# Changing a minibinder against a nitroreductase domain-containing protein

The target was a nitroreductase domain-containing protein from Micromonosporaceae.

Target sequence: MADLTPLLAYRWSPRAFDPSAELTPEESASLLEAARWAPSAENGQPWRFALGHRDDETWKRILISLPVDDQIWIRHAATLVVGAHTGLDTERAAYDLGQAVAHLTVQATALGLHVHQLTRFDRAGLSTELDLPGGVRPLVVAAVGRLGDPFALPAELRARETGLRHRRPVADLLLR

Starting binder sequence: MKEIDPEEFYEKFPETVDKLFEKFGLNGIDFAVLNSKTKSQDVYKFISGRKIFILFVKGDEVRVVLLEDGVLELVEL

Computed backbone of the complex, before any changes:
């Protein structure tokens, strides 16, 4: 088995968040700093972020743009981060944003936080709710918080949390 | 999160670690951390081989979850 750094080994996408936990301003800044140092094509840095902290106005506007089934568990996250991208080359900008969000996710793990990324949500609705400028395209909402007790999840969510997950063998990832 | 020396981790949770070693045939603790401390609970993690054990600690109560190959298992001790 190949060696894997503990930060990547510990990283996973929980649905159980501790509703009593909040992010400090320093933690939020650290996550954005990690995202800020991601590589991007021609150093274009096409990523833009909006942060909503539990129960503030931004958080509420982000939350209502998410699928109703996800709202049930996401409401317990400490912070919601909208990741959006800009620029004329939409595909490249989305790729660059993905790298920034991956950096943010690993940094969160180092801080004892966890991230669950959602890409399925009402993007047009979210753009309206946050009054986003034209050309700013939301792509991901990252729920950030400390681990809650997965045993406390409603039965359906608990089943999804404990379901089988597989990683394809490395040989299957190789095109040649 | 704050890295914990494996011996120190064992001294903190000797009964739990002994039970997990017996139940899963573990050879040792490869890496351990204090993941978070909140008003609700403290969360610790340790790695043994391919297994990641997550301990949810509330006062004297310790609940354990095993994460292996992306599969999360509730552990009865």
């Amino acid at each position: 088995m190949a060696d894997l750094t503990p930060l990547l080994a510990y990283r996973w996408s929980p649905r159980a968040f501790d509703p009593s936990a909040e992010l400090t301003p320093e933690e939020s800044a650290s996550l954005l700093e990690a995202a800020r140092w991601a590589p991007s094509a021609e150093n274009g840095q096409p990523w833009r972020f909006a942060l909503g902290h539990r129960d503030d106005e931004t958080w509420k506007r982000i939350l209502i743009s998410l699928p109703v089934d996800d709202q049930i568990w996401i409401r317990h996250a400490a912070t919601l981060v909208v990741g959006a991208h800009t620029g004329l080359d939409t595909e490249r900008a989305a790729y660059d944003l993905g790298q920034a969000v991956a950096h943010l996710t690993v940094q969160a793990t180092a801080l004892g936080l966890h991230v669950h990324q959602l890409t399925r949500f009402d993007r047009a609705g979210l753009s309206t709710e946050l009054d986003l400028p034209g050309g700013v395209r939301p792509l991901v909402v990252a729920a950030v918080g400390r681990l809650g007790d997965p045993f406390a999840l409603p039965a359906e969510l608990r089943a999804r949390e404990t379901g089988l997950r597989h990683r394809r063998p490395v040989a299957d990832l190789l095109l040649r | 999160m704050k890295e914990i020396d494996p011996e120190e981790f064992y001294e903190k949770f000797p009964e739990t670690v002994d039970k997990l070693f017996e139940k899963f045939g573990l050879n040792g603790i490869d890496f351990a951390v204090l993941n978070s401390k909140t008003k609700s609970q403290d969360v610790y993690k340790f790695i043994s081989g391919r297994k990641i054990f997550i301990l949810f600690v509330k006062g004297d109560e310790v609940r354990v979850v095993l994460l292996e190959d992306g599969v999360l298992e509730l552990v009865e001790l």

All structures and binding effects described here were predicted by computer, and none is an experimental finding.

## F31->Q

The first variant put glutamine in place of binder F31, which rested against target P6 and Y10 from the first strand. Predicted affinity was essentially unaltered, and the parent sequence was kept. Q31 gave up P6 but still touched Y10 and formed a hydrogen bond with it, apparently an even trade.

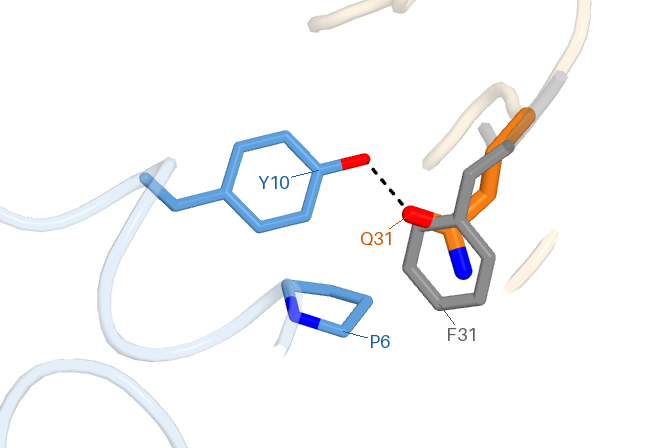
F31->Q beside target P6 and Y10, with the old side chain gray, the new one orange and target residues blue. Each close-up shows one of several predicted models, with close polar atoms joined by dashes; some don't hold up in repeat predictions, and the text doesn't count them.

## T38->Q and K39->H

Binder T38, in the first strand, hydrogen-bonded to target D18 and touched R146, while the adjoining loop residue K39 lay against target S20. In silico, affinity declined with T38->Q and K39->H, so both were dropped. The complex could not be modelled reliably. Glutamine may have been too long to reproduce threonine's bond to D18, but neither change was tested alone.

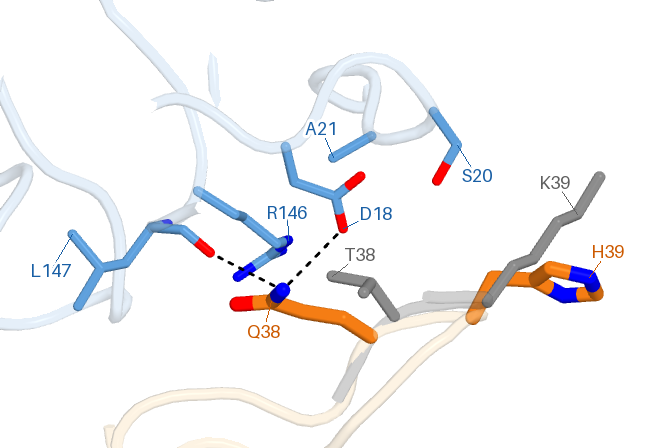
T38->Q and K39->H with target D18, S20 and R146.

## I54->V

This change shortened binder I54, a third-strand residue in contact with target W12. Predicted binding strength seemed level with that of the parent sequence, which stayed in place. Valine still reached W12, probably preserving the useful hydrophobic contact, and binder L74 picked up target R158.

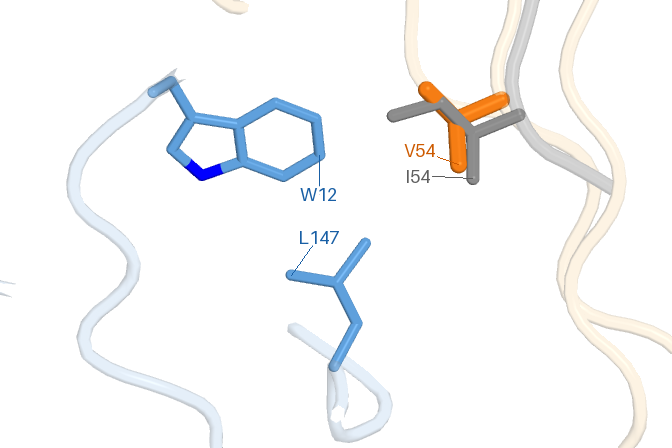
I54->V near target W12 and L147.

## F46->V and V75->L

Binder F46, in the second strand, only grazed target Y10, and the loop residue V75 had no lasting contact with the target. With F46->V and V75->L, modelled affinity diminished, and the pair was discarded. No dependable structure of the complex emerged to explain why. Losing a large aromatic side chain may have disturbed the binder's own fold.

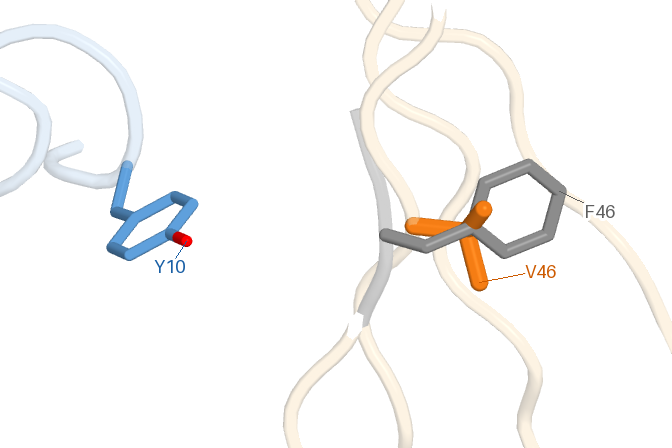
F46->V near target Y10.

## K45->Y and I47->M

Both changes fell in the binder's second strand, where K45 and I47 leaned on target Y10 and K45 also hydrogen-bonded to target H114. Predicted affinity for K45->Y with I47->M was classed as improved, and this variant became the parent sequence.

Y45 packed against target Y10 and H114 and hydrogen-bonded to W12 and H114, while M47 spanned target P6 and Y10. A rigid ring tipped with a hydroxyl can supply both packing and polar bonds, and flexible methionine can follow an uneven surface. Together they probably outweighed the loss of binder N35's hydrogen bond to the target G112 backbone.

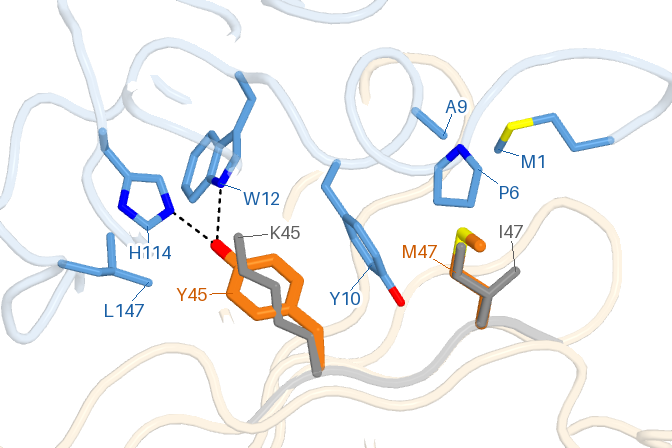
K45->Y and I47->M with target P6, Y10, W12 and H114.

## F31->Q alongside Y45 and M47

Binder F31, still lying against target P6 and Y10, was again changed to glutamine. In silico, affinity improved over the parent sequence, and Q31 was carried forward. It hydrogen-bonded to Y10 as before, but now kept its packing on both P6 and Y10. The new neighbors may have let it add a bond without giving up a contact, which shows why a neutral change can be worth retesting in a new background.

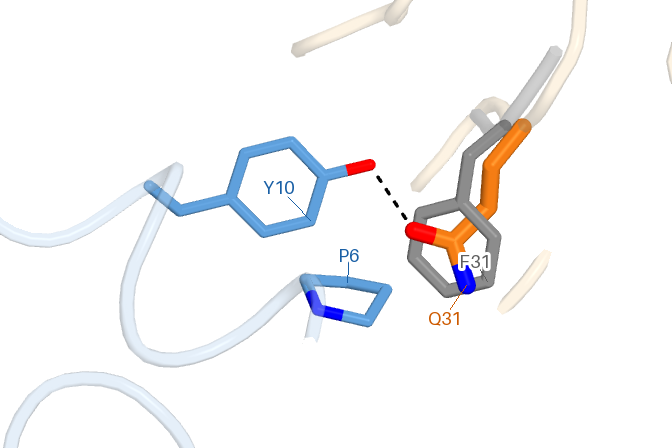
F31->Q with target P6 and Y10.

## Y45->I

Isoleucine replaced binder Y45, which touched target Y10 and hydrogen-bonded to W12 and H114. Computed binding strength seemed lower than for the parent sequence, so tyrosine stayed. I45 kept the Y10 contact but made neither hydrogen bond, and the salt bridge from binder K58 to target D149 also disappeared. Hydrophobic bulk alone appeared insufficient here.

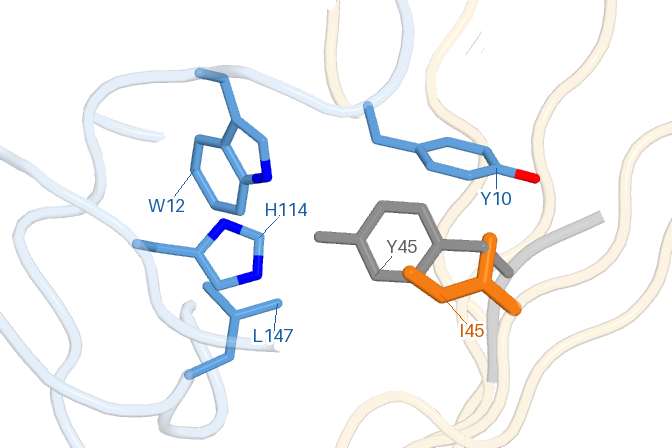
Y45->I among target Y10, W12, H114 and L147.

## F9->L and V65->A

Binder F9, in the first helix, made no consistent target contact, whereas V65, in the fourth strand, touched target F151. With F9->L and V65->A, predicted affinity improved, and both entered the parent sequence.

Neither new residue engaged the target steadily. However, binder F56 gained contact with target F151, binder K58 with D149, and binder L74 with P150. The smaller alanine may have let this stretch of the target settle closer to the sheet, although an effect of L9 on the fold could not be excluded.

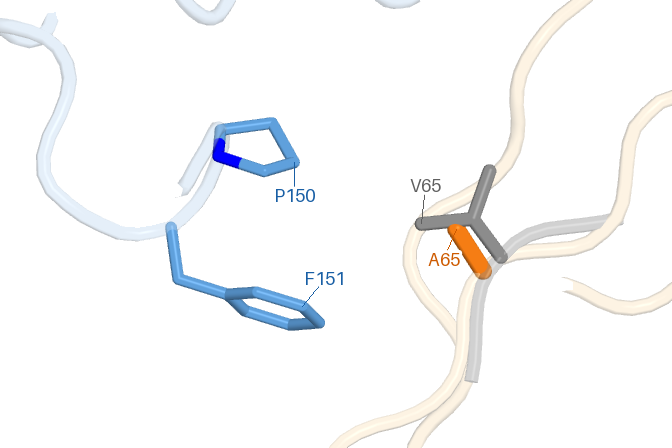
V65->A near target P150 and F151.

## Q31->F and Y45->K

This variant restored two starting residues. Binder Q31 had touched target P6 and hydrogen-bonded to Y10, while Y45 had touched Y10 and bonded to target W12 and H114. Predicted affinity was compromised, and the reversal was rejected. F31 and K45 both packed against Y10 and made hydrogen bonds to it involving backbone atoms, and K45 still bonded to H114. The missing W12 bond and H114 packing plausibly contributed, as might the loss of glutamine's amide.

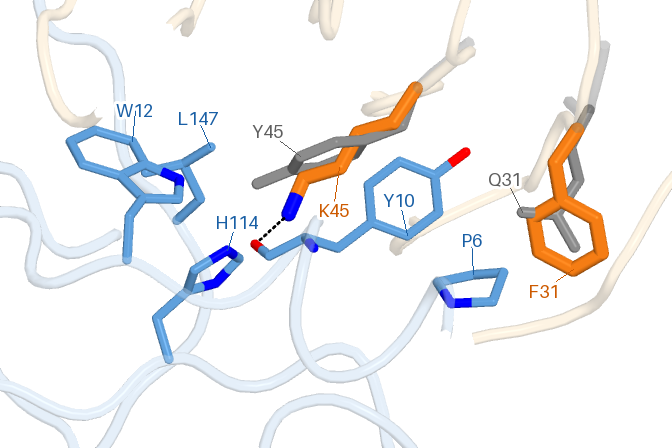
Q31->F and Y45->K with target P6, Y10, W12 and H114.

## F56->L and R63->I

From the third strand, binder F56 covered target L147, P150 and F151, and from the fourth, R63 lay against F151. In silico, affinity declined sharply with F56->L and R63->I, and the parent sequence stood. L56 held only L147, I63 merely brushed D149 and F151, and binder L74 lost target P150 and R158. Despite some new contacts nearby, the shorter side chains probably left this hydrophobic patch poorly covered.

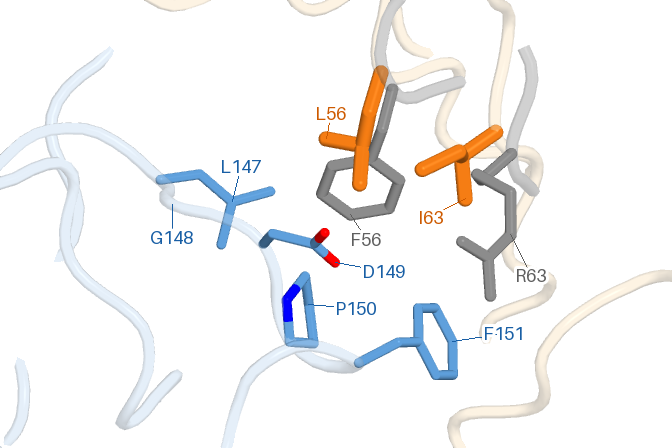
F56->L and R63->I with target L147, D149, P150 and F151.

## K39->P and A65->V

Binder K39 now only skimmed target S20, and A65 had no stable partner on the target. With K39->P and A65->V, modelled binding strength seemed far lower, so neither was kept. P39 still skimmed S20, while V65 regained target F151 and binder F56 lost it. This fitted the idea that valine obstructed a more useful aromatic contact, though proline may also have strained the loop.

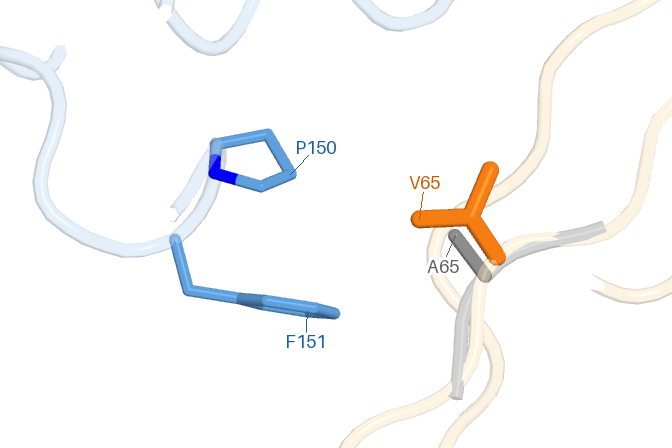
A65->V beside target P150 and F151.

## S40->N and I54->V

The binder's loop residue S40 hydrogen-bonded to target D18 and S20, and I54 sat against target W12. Predicted affinity diminished with S40->N and I54->V, and the variant was set aside. N40 kept both bonds, but V54 no longer reached W12, and binder L74 lost target P150 and R158. Since valine had been tolerated earlier, the cost may have come from asparagine or from shortening position 54 in this altered setting.

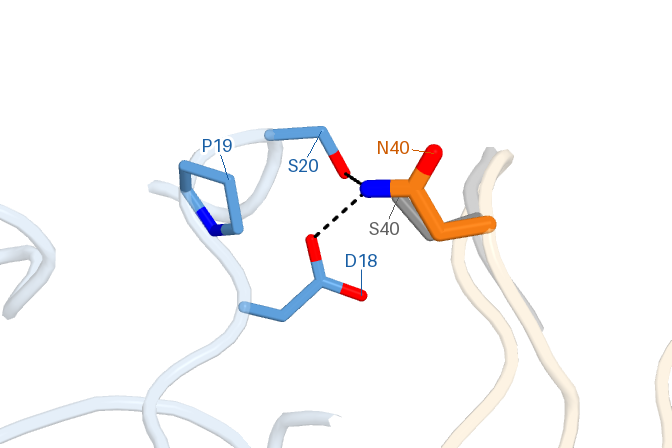
S40->N with target D18, P19 and S20.

## Y45->R and F56->Y

Two binder aromatics changed together: Y45, which engaged target Y10, W12 and H114, and F56, which contacted target L147, P150 and F151. Predicted affinity for Y45->R with F56->Y was severely compromised, leaving the parent sequence unchanged. R45 retained only Y10, and Y56 only P150. Arginine probably could not mimic the ring's fit, and the added hydroxyl at 56 may have suited its nonpolar surroundings poorly.

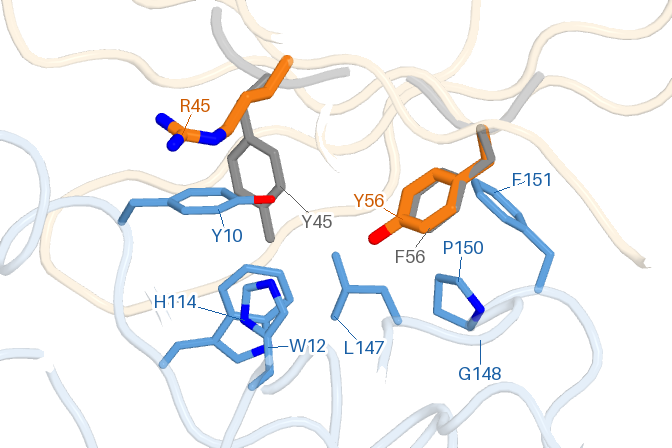
Y45->R and F56->Y with target Y10, W12, H114, L147, P150 and F151.

## K58->L and R63->F

Binder K58, in the third strand, formed a salt bridge with target D149, and R63 touched target F151. In silico, affinity fell steeply with K58->L and R63->F, and neither was adopted. The binder could not be placed on the target with confidence. Removing two positive charges near the acidic D149 was a plausible cause.

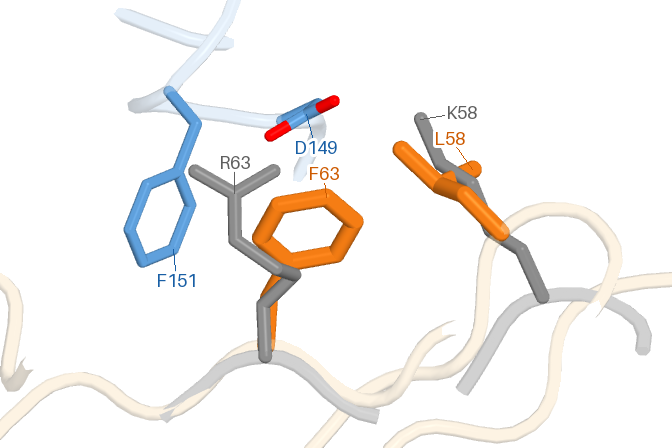
K58->L and R63->F overlaid on the parent sequence's pose, with target D149 and F151.

## V33->P

Proline replaced binder V33, a first-strand residue resting on target Y10. Predicted binding strength seemed much lower than for the parent sequence, so valine remained. There was no trustworthy bound structure to inspect. Proline lacks a backbone amide hydrogen and restricts backbone angles, so it likely distorted the strand facing Y10.

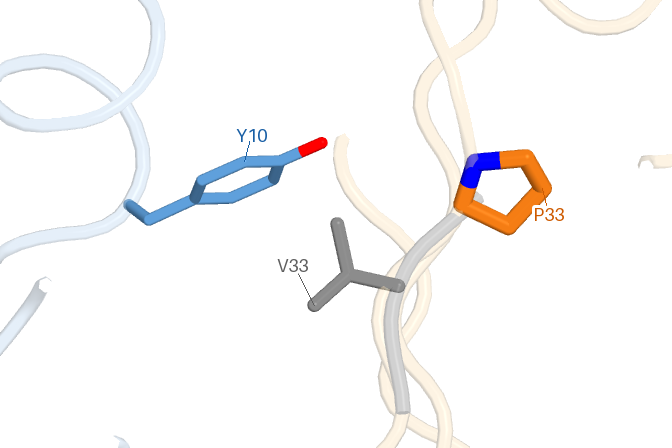
V33->P overlaid on the parent sequence's pose, with target Y10.

## V33->F and Y45->N

Binder V33 and Y45 both contacted target Y10, with Y45 also bonding to target W12 and H114. With V33->F and Y45->N, computed affinity diminished greatly, and the variant was rejected. F33 only grazed target P6, N45 bonded to Y10 in place of W12 and H114, and binder Q31 lost its hold on P6 and Y10. Phenylalanine may have been too bulky for this cluster, and asparagine too short to reach tyrosine's partners.

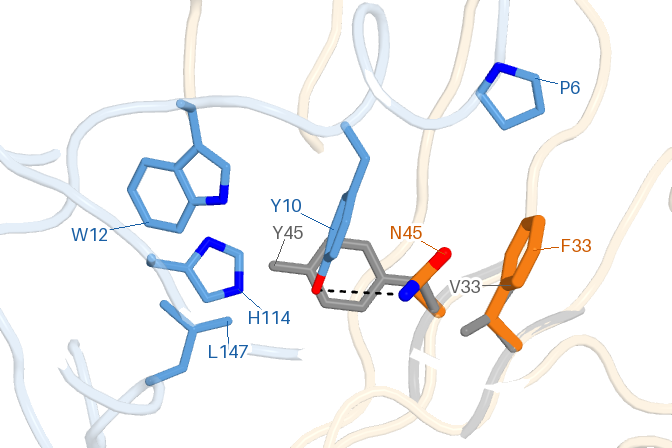
V33->F and Y45->N with target P6, Y10, W12 and H114.

## The design with F9->L, F31->Q, K45->Y, I47->M and V65->A

The best design carried these five changes. It was predicted to bind far better than the starting sequence, and its interface was modelled with confidence.

Final binder sequence: MKEIDPEELYEKFPETVDKLFEKFGLNGIDQAVLNSKTKSQDVYYFMSGRKIFILFVKGDEVRVALLEDGVLELVEL

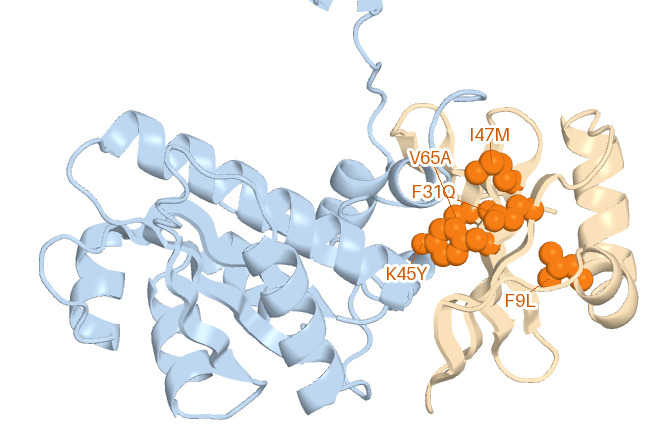
The whole final complex, with the target pale blue, the binder pale orange and side chains that differ from the start as orange spheres.

## What this target wants from a binder

The predictions favored a sheet that gathered side chains around target Y10. Tyrosine at binder position 45 combined ring packing with hydrogen bonds to target W12 and H114, and every variant that replaced it fared worse. Its preferred companions were glutamine at 31, compact valine at 33 and methionine at 47, while hydrophobic I54, L67 and L72 covered target W12.

Along target L147 to F151, the models favored phenylalanine at binder position 56, a small residue at 65, and long, basic K58 and R63, with K58 pairing with target D149. Short, polar binder T38 and S40 supplied hydrogen bonds to the target loop bearing D18 and S20.

The predictions argued most directly against proline at binder position 33 and isoleucine at 45. Paired changes also cautioned, less conclusively, against added bulk at 33 or 65, replacing F56, removing the charges at 58 and 63, altering positions 38 to 40, and shrinking F46 even though it hardly met the target.